# A nanobody against the essential recombination function protein

Our target is the essential recombination function protein, or possibly one domain of it. The site spans a face of beta strands and the neighbouring helices and loops.

Here is the target: MKKIENTTEVKETKEETLKRLFLDNGLVKEDVYKDKRGFVIITRTGIDKIVSKQNITVAYEPVVMQKDWVVMRATATMKSGHKAKDVRNMMSFGEASDDNLMGGGKKFPVAMAEKRAMSRVVLKVAGFYEQGVFGQDEITD

And here is the starting nanobody: DVQLVESGGGLVQPGGSLRLSCAASESSFRIIPMAWYRQGPGEQRELVAVIFPGGRTYYADSVKGRFTISRDNAKNMVYLLMSNLRPEDTAVYYCNRPGDGPWGQGTQVTVSS

Predicted complex (target, then binder):
């Protein structure tokens, strides 16, 4: 949420920024929905498109590995060019517990924590998180 | 575009307590994890604590048992209750979503006699 240097106040609205992000990442209407609170949510398939389109790599590190509580740290790298200054790195966490897993997902808490961490860090590095856009796997309520 | 304002820092004696506050301006606050970080003199910024939307918490080993992170989703507030403070806890403390900038000004905590 760092304040950046202003150019003109009409450079891009939030709506214009989201439209550009959707187009740049090949997202279609089936990749996006609004939840009951009005948040814009990107589906798992949409996350995969962003990763593929932007050639994002994600590294994972388990930080809590308990029977009822798994926390995964994810680091995403996105390169927009060939120079070092064109590289973005972002980190986030995903977690899974009996409190937030449903159905068959309860058998795979490590995989679910990984998917949640991936969703957060991919949306951060690709600029969606700054616009209040979240991934389907991040919504647990 | 998310504005996070840290407060509550100050000068405290070893063994003392402080409560830091972090105010967020966005309603999306309640569905994302929040964290406290700190940066001591000449040190890199390090993660102190994370609180997830459901209330589960994760702490750095150096603060376990002494610090408590909490959140009030109705008020968009995150808190860090620091107890039994030590000189090595001296740092600028920052509130943010885990692992990214931009960073605010933070709030200075100084533990000294």
């Amino acid at each position: 949420m760092k304040k950046i240097e202003n150019t003109t106040e009409v450079k891009e609205t939030k709506e214009e920024t989201l439209k550009r992000l959707f187009l740049d990442n090949g997202l279609v209407k089936e990749d996006v929905y609004k939840d009951k609170r009005g948040f814009v949510i990107i589906t798992r398939t949409g996350i995969d498109k962003i990763v593929s389109k932007q050639n994002i790599t994600v590294a994972y590190e388990p930080v809590v590995m308990q029977k009822d509580w798994v926390v995964m740290r994810a680091t995403a790298t996105m390169k927009s060019g060939h120079k070092a200054k064109d590289v973005r790195n972002m980190m986030s966490f995903g977690e899974a517990s009996d409190d937030n897993l449903m159905g068959g997902g309860k058998k795979f808490p490590v995989a679910m924590a990984e998917k949640r961490a991936m969703s957060r860090v991919v949306l951060k590095v690709a600029g969606f998180y700054e616009q209040g856009v979240f991934g389907q796997d991040e919504i647990t309520d | 575009d998310v504005q996070l304002v840290e407060s509550g820092g100050g000068l405290v004696q070893p063994g003392g307590s402080l409560r830091l506050s972090c105010a967020a301006s966005e309603s999306s606050f309640r569905i994302i994890p929040m964290a406290w970080y700190r940066q001591g003199p000449g040190e890199q910024r390090e993660l102190v604590a994370v609180i997830f939307p459901g209330g589960r918490t994760y702490y750095a080993d150096s603060v376990k048992g002494r610090f408590t992170i909490s959140r009030d989703n109705a008020k968009n507030m995150v808190y860090l209750l620091m107890s039994n403070l030590r000189p090595e806890d001296t740092a600028v403390y920052y509130c943010n979503r885990p692992g990214d900038g931009p960073w605010g000004q933070g709030t200075q905590v100084t533990v000294s006699s």

Residues are numbered sequentially along each chain, not by an antibody scheme. Every structure and outcome here is a model's prediction, untested at the bench.

At the start, the binder's CDR2 loop lies on the strands, around the target's Trp69, Val71 and Phe93. CDR1 meets the target's Phe39, Arg120 and Phe134, and CDR3 reaches its Lys124 and Tyr129. Each trial mutates the best design so far and is judged against it.

## CDR1 and CDR2 at the site

We begin in CDR2, with alanine in place of Thr57, which only grazes the target's Trp69. Computed binding goes up, and we keep the mutation. Alanine is just as distant, but the binder's Tyr58 now meets the target's Phe93, while its Arg56 loses a hydrogen bond to the backbone of the target's Asp68. Any benefit is probably indirect, through how the loop settles.

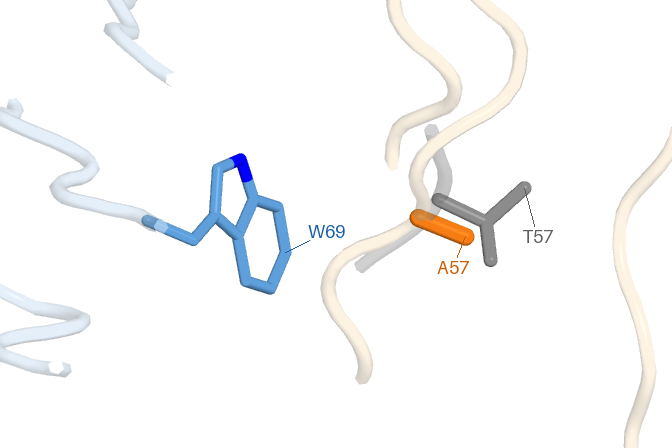
Alanine in place of Thr57 beside the target's Trp69, with the old side chain gray, the new one orange and target residues blue. The close-ups each come from a single predicted structure, whose polar contacts are dashed; only those that persist from model to model count as bonds in the text.

Next comes tyrosine in place of Pro33, a CDR1 residue resting against the target's Arg120. Predicted binding is essentially unchanged, so proline stays. Tyrosine keeps that contact and adds the target's Phe93 and a hydrogen bond to its Ser92. However, the binder's Pro98 loses its hold on the target's Phe93 and Lys124, so gains and losses may cancel.

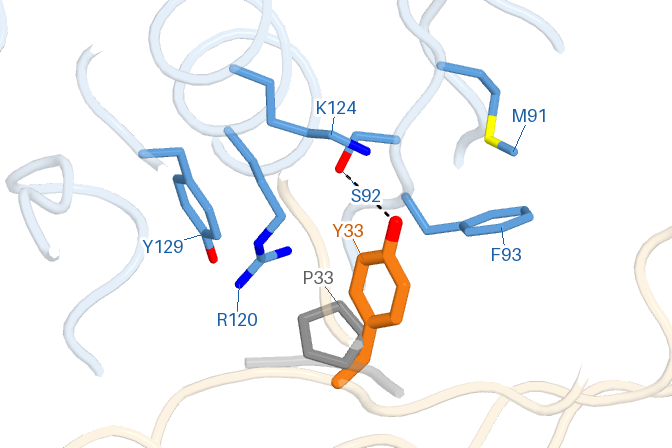
Tyrosine in place of Pro33, with the target's Ser92, Phe93 and Arg120.

What about tryptophan in place of Ile32, the CDR1 neighbour lying against the target's Tyr129 and Phe134? The prediction comes out about level, and we keep isoleucine. The larger side chain finds the same partners, suggesting there is room here but little to gain.

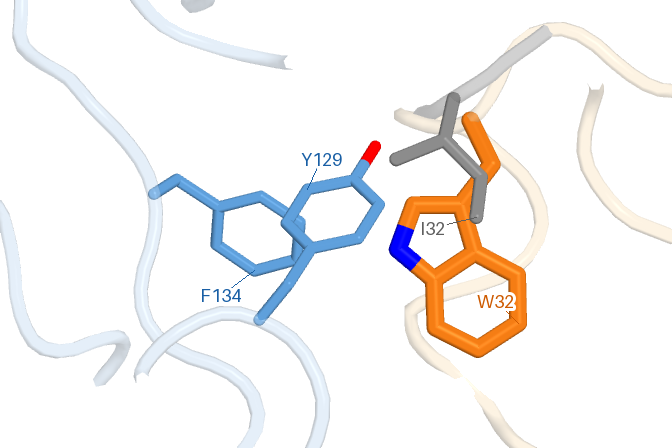
Tryptophan in place of Ile32, with the target's Tyr129 and Phe134.

Now we pair aspartate in place of Pro33 with serine in place of Phe52. The proline touches the target's Arg120, and the CDR2 phenylalanine covers its Trp69, Val71, Phe93 and Glu95. This variant is a far poorer predicted binder, with no reliable placement on the target. Stripping a ring from a largely hydrophobic patch is a plausible cause, though we cannot separate the mutations.

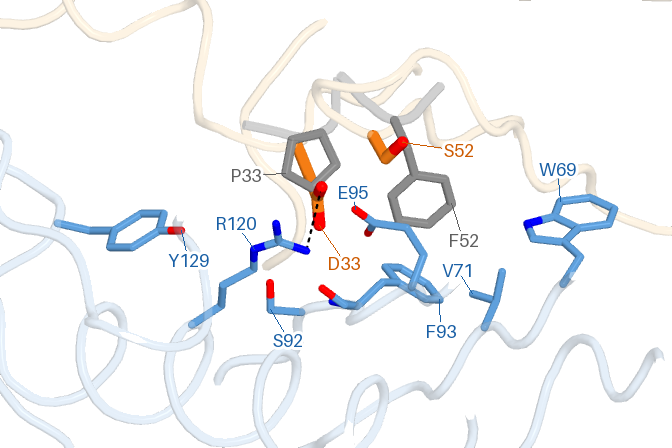
Aspartate in place of Pro33 and serine in place of Phe52, with the target's Trp69, Val71, Phe93, Glu95 and Arg120.

## CDR3 and the surrounding loops

In CDR3, we put leucine in place of Pro98 and arginine in place of Asp100. The proline sits against the target's Phe93, with a backbone hydrogen bond to its Lys124; the aspartate merely brushes its Asn89, Met90 and Lys124. The pair comes out ahead in the prediction, and both are carried forward.

The binder shifts, and Leu98 makes only glancing contact. Arg100 lies along the target's Tyr129, Gly132 and Phe134, hydrogen-bonds to Tyr129 and the Val133 backbone, and forms a salt bridge with Glu138. The binder's Gly101 also pairs its backbone with that of Tyr129. Arginine's long stem and charged tip seem to suit this aromatic and acidic spot, despite the target's positive Arg120 nearby, but neither mutation can claim the gain alone.

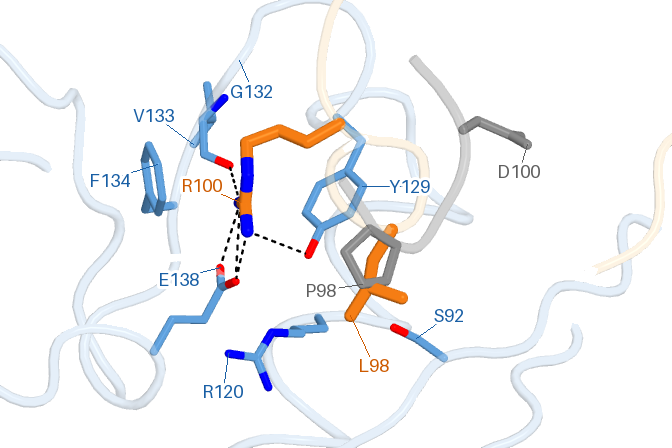
Leucine in place of Pro98 and arginine in place of Asp100, with the old binder overlaid on the new pose near the target's Tyr129, Phe134 and Glu138.

Back in CDR1, we try histidine in place of Pro33, which still leans on the target's Arg120. Computed binding goes down. Histidine keeps the contact and even adds a hydrogen bond to Arg120, while the binder's Ile31 trades the target's Asp141 for Phe39. Since tyrosine was tolerated earlier, size alone is an unlikely reason, and the contacts offer no clear one.

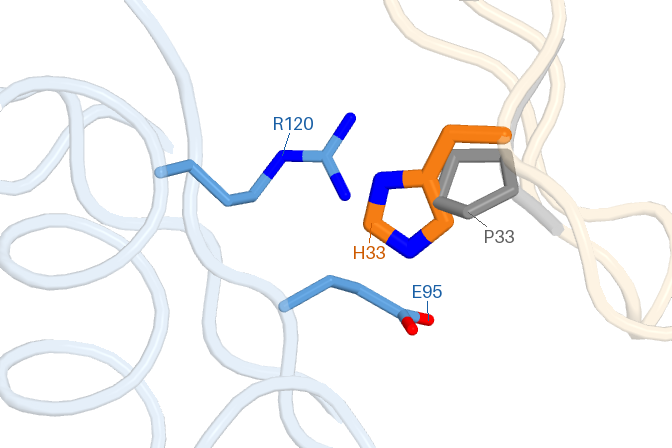
Histidine in place of Pro33, with the target's Glu95 and Arg120.

The next trial combines arginine in place of Ile32, which touches the target's Phe134, with asparagine in place of Phe52, which touches its Trp69, Val71 and Glu95. Predicted binding is greatly reduced, and the model cannot settle on a pose. Both mutations put polar groups against hydrophobic surface, so either could be responsible.

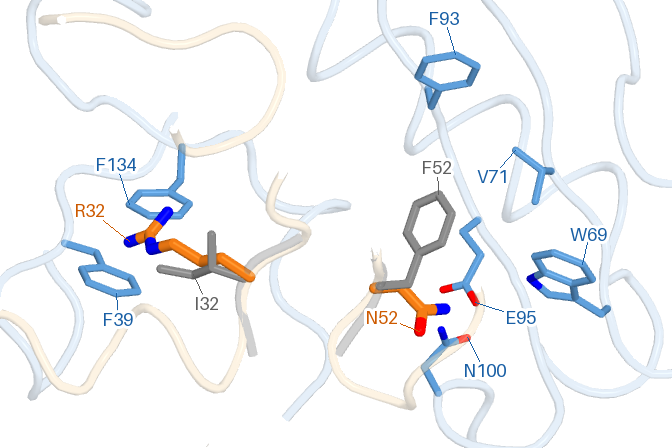
Arginine in place of Ile32 and asparagine in place of Phe52, overlaid on the earlier pose with the target's Trp69, Val71 and Phe134.

Consider serine in place of Gly101, the CDR3 residue whose backbone bonds to that of the target's Tyr129. Computed binding hardly moves, and glycine remains. Serine preserves the bond and also touches the target's Glu130. A backbone interaction can plausibly be made by either small residue.

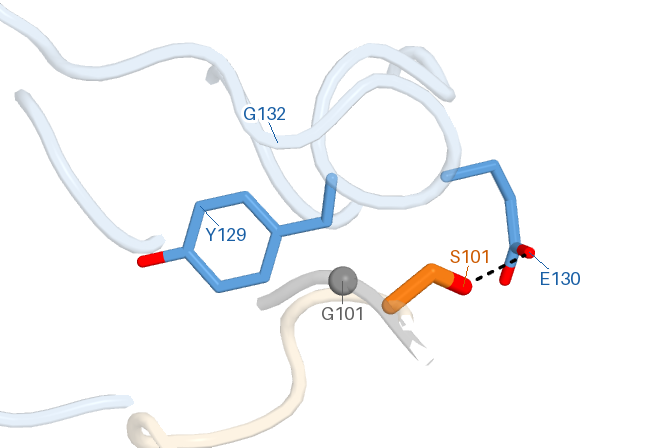
Serine in place of Gly101, with the target's Tyr129, Glu130 and Gly132.

Now we make a single mutation, lysine in place of Phe52, where the ring lies on the target's Trp69, Val71 and Glu95. It falls far behind in the prediction, with no dependable pose. Lysine might in principle pair with the glutamate, but a flexible, charged chain seems no substitute for a nonpolar ring.

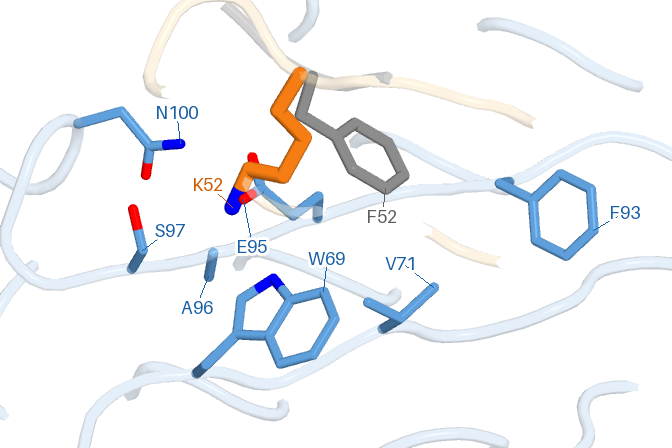
Lysine in place of Phe52, overlaid on the earlier pose with the target's Trp69, Val71, Phe93 and Glu95.

In CDR3 again, we put valine in place of Gly99, which scarcely reaches the target's Lys124 and Tyr129. Computed binding drops steeply. Valine does press against Tyr129, but the binder moves and its Arg100 loses the hydrogen bond to that tyrosine. The loop may need glycine's small size or backbone freedom to seat the arginine.

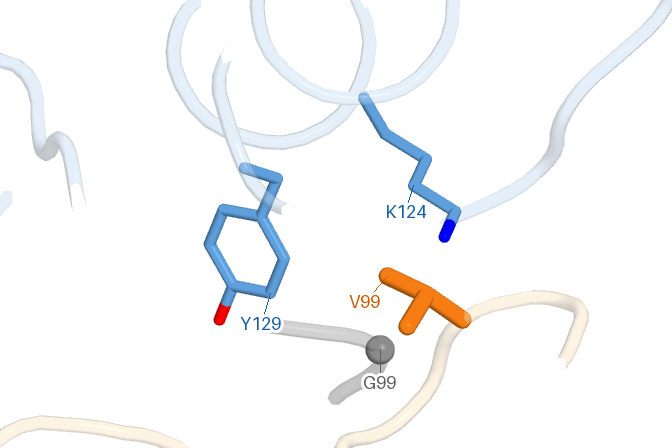
Valine in place of Gly99, with the target's Lys124 and Tyr129.

Out in CDR1, we try threonine in place of Ser28, which rests on the target's Phe39. The result is a poorer predicted binder. Threonine and the binder's Ile31 both pick up the target's Arg37, and Ile31 leaves Asp141. The extra methyl group may nudge the loop unfavorably, though that is only a guess.

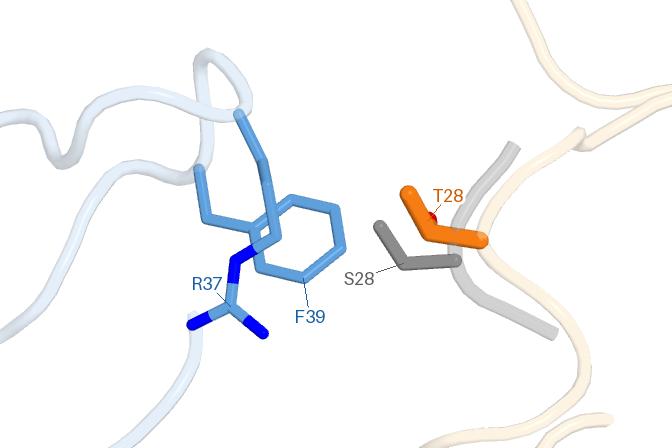
Threonine in place of Ser28, with the target's Arg37 and Phe39.

What happens with tryptophan in place of Leu98? This CDR3 leucine only skims the target's Ser92, Phe93, Arg120, Lys124 and Tyr129. Predicted binding is sharply reduced. Tryptophan lies against the target's Phe93, Gly94, Glu95 and Arg120, and its backbone bonds to Arg120. But the binder's Pro33 loses Arg120 and its Val50 loses Phe93, so the bulky ring probably crowds out its neighbours.

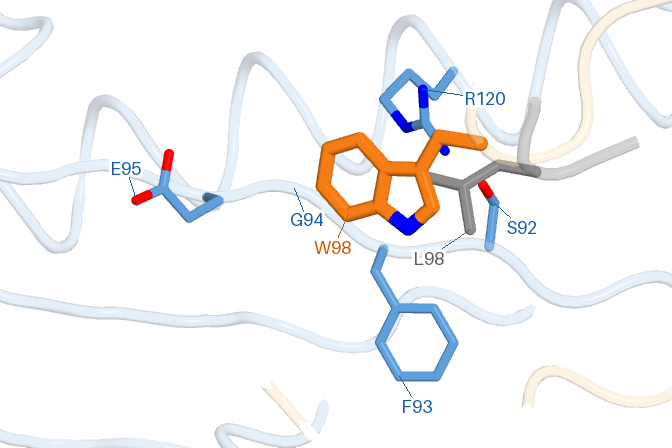
Tryptophan in place of Leu98, with the target's Phe93, Gly94, Glu95 and Arg120.

Next is isoleucine in place of Gly99, at the fringe of the target's Lys124 and Tyr129. This comes out far behind in the prediction. Isoleucine touches both, but as with valine, the pose moves and the binder's Arg100 loses its hydrogen bond to Tyr129. Both residues branch next to the backbone, which this loop seems to tolerate badly.

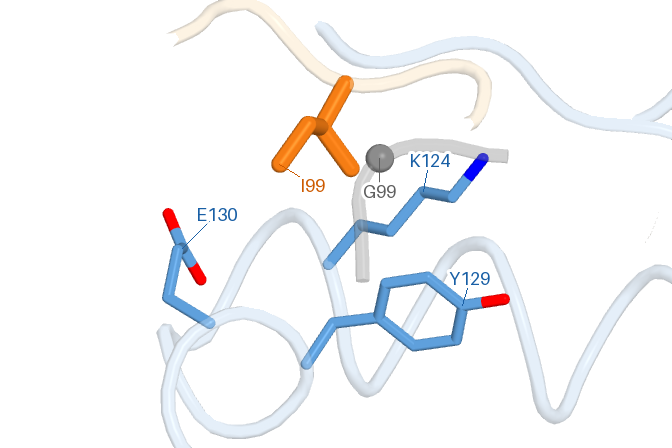
Isoleucine in place of Gly99, with the target's Lys124, Tyr129 and Glu130.

## The strand face and the region around the target's Tyr129

In CDR2, we put isoleucine in place of Tyr58, which lies on the target's Val63 and Phe93 and hydrogen-bonds to its Arg73. We get a better predicted binder, and this becomes the best design so far. Isoleucine gives up the hydrogen bond but nestles among the target's Val63, Trp69, Val71 and Phe93. The binder's Arg56 also swaps a salt bridge with the target's Asp68 for a bond to its backbone. A compact, nonpolar side chain probably fits this hydrophobic cluster more closely.

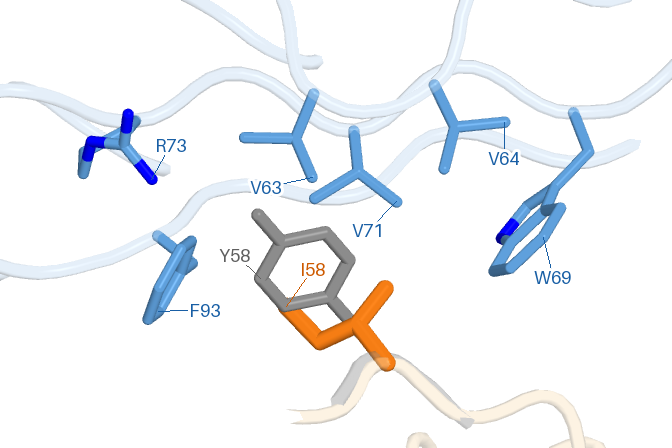
Isoleucine in place of Tyr58, with the target's Val63, Trp69, Val71, Arg73 and Phe93.

Then comes histidine in place of Phe52, whose ring now contacts the target's Val71 and Glu95. Computed binding goes down sharply, and no trustworthy pose emerges. Histidine is aromatic too, but smaller and more polar, so the position seems to need hydrophobic bulk as well as a ring.

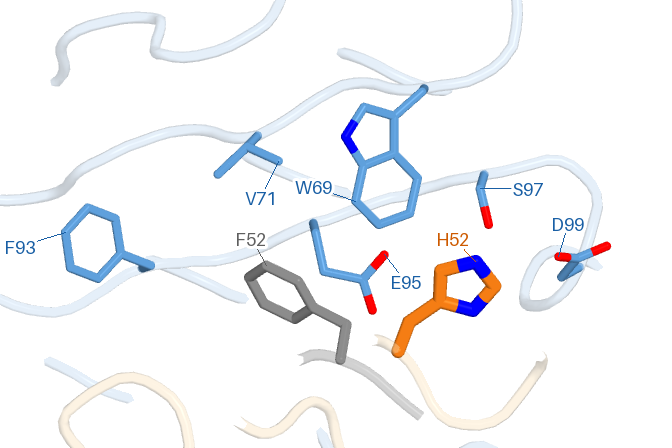
Histidine in place of Phe52, with the target's Trp69, Val71, Phe93 and Glu95.

Now we put lysine in place of Arg56 and aspartate in place of Arg100. In CDR2, Arg56 lies on the target's Trp69, bonds to its Asp68 backbone and forms a salt bridge with its Asp98. In CDR3, Arg100 engages the target from Tyr129 to Glu138. Predicted binding is reduced, and the pose shifts. Lysine retains only Trp69, while aspartate touches the target's Lys124 and sits near the like charge of its Glu130. Losing either arginine's polar network could account for the decline.

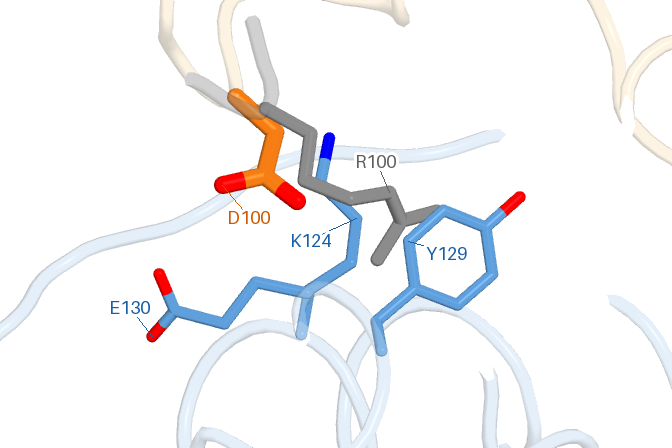
Aspartate in place of Arg100, with the old binder overlaid on the new pose near the target's Lys124, Tyr129 and Glu130.

We also try asparagine in place of Leu98, which loosely borders the target's Phe93, Tyr129 and their surroundings. The variant comes out behind in the prediction, although asparagine hydrogen-bonds to the target's Ser92. Together with the tryptophan result, this suggests that a nonpolar side chain of moderate size suits the space.

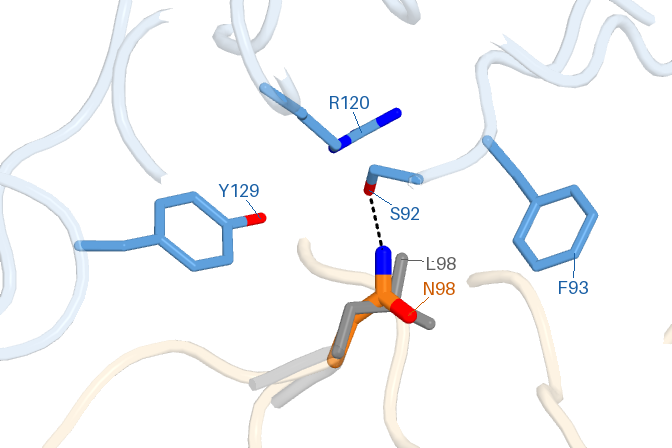
Asparagine in place of Leu98, with the target's Ser92, Phe93, Arg120 and Tyr129.

Staying in CDR3, we put leucine in place of both Arg97 and Gly99. The arginine lightly touches the target's Tyr129 and Phe134, and the glycine its Lys124 and Tyr129. Computed binding goes down. Leu97 finds no stable partner, Leu99 meets the target's Lys124, and the binder's Gly101 loses its backbone bond to Tyr129. Bulk at position 99 may again disturb the loop, but the mutation at 97 could also contribute.

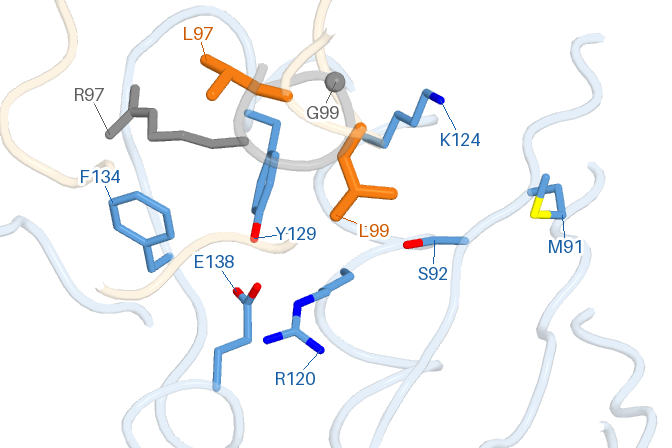
Leucine in place of Arg97 and Gly99, with the target's Lys124, Tyr129 and Phe134.

## The whole interface

The best design overall carries alanine in place of Thr57, isoleucine in place of Tyr58, leucine in place of Pro98 and arginine in place of Asp100. It is a far better predicted binder than the starting nanobody, and its interface is modelled with confidence.

Here is its sequence: DVQLVESGGGLVQPGGSLRLSCAASESSFRIIPMAWYRQGPGEQRELVAVIFPGGRAIYADSVKGRFTISRDNAKNMVYLLMSNLRPEDTAVYYCNRLGRGPWGQGTQVTVSS

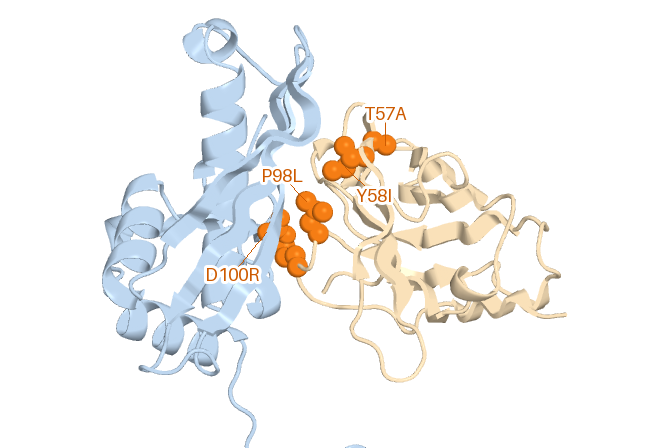
The final complex, with the target pale blue, the binder pale orange and the side chains that differ from the start as orange spheres.

So what does this target want? On the strand face, the predictions favor hydrophobic cover from the binder: phenylalanine at 52 over the target's Val71, isoleucine at 58 in the cluster beside it, and Leu47 and Val50, never varied here, on the target's Phe93. At the edge, they favor alanine at 57, with the binder's Arg56 reaching the target's acidic loop.

In CDR3, they favor leucine at 98, glycine at 99 and arginine at 100, whose contacts run from the target's Tyr129 to Glu138, although that arginine was never tested alone. Position 101 takes glycine or serine, with its backbone bonding to the target's Tyr129.

The predictions argue against polar or charged residues at the binder's position 52, valine or isoleucine at 99, tryptophan or asparagine at 98, threonine at 28 and histidine at 33. They give little reason to add a contact or hydrogen bond if it unsettles the interactions around it.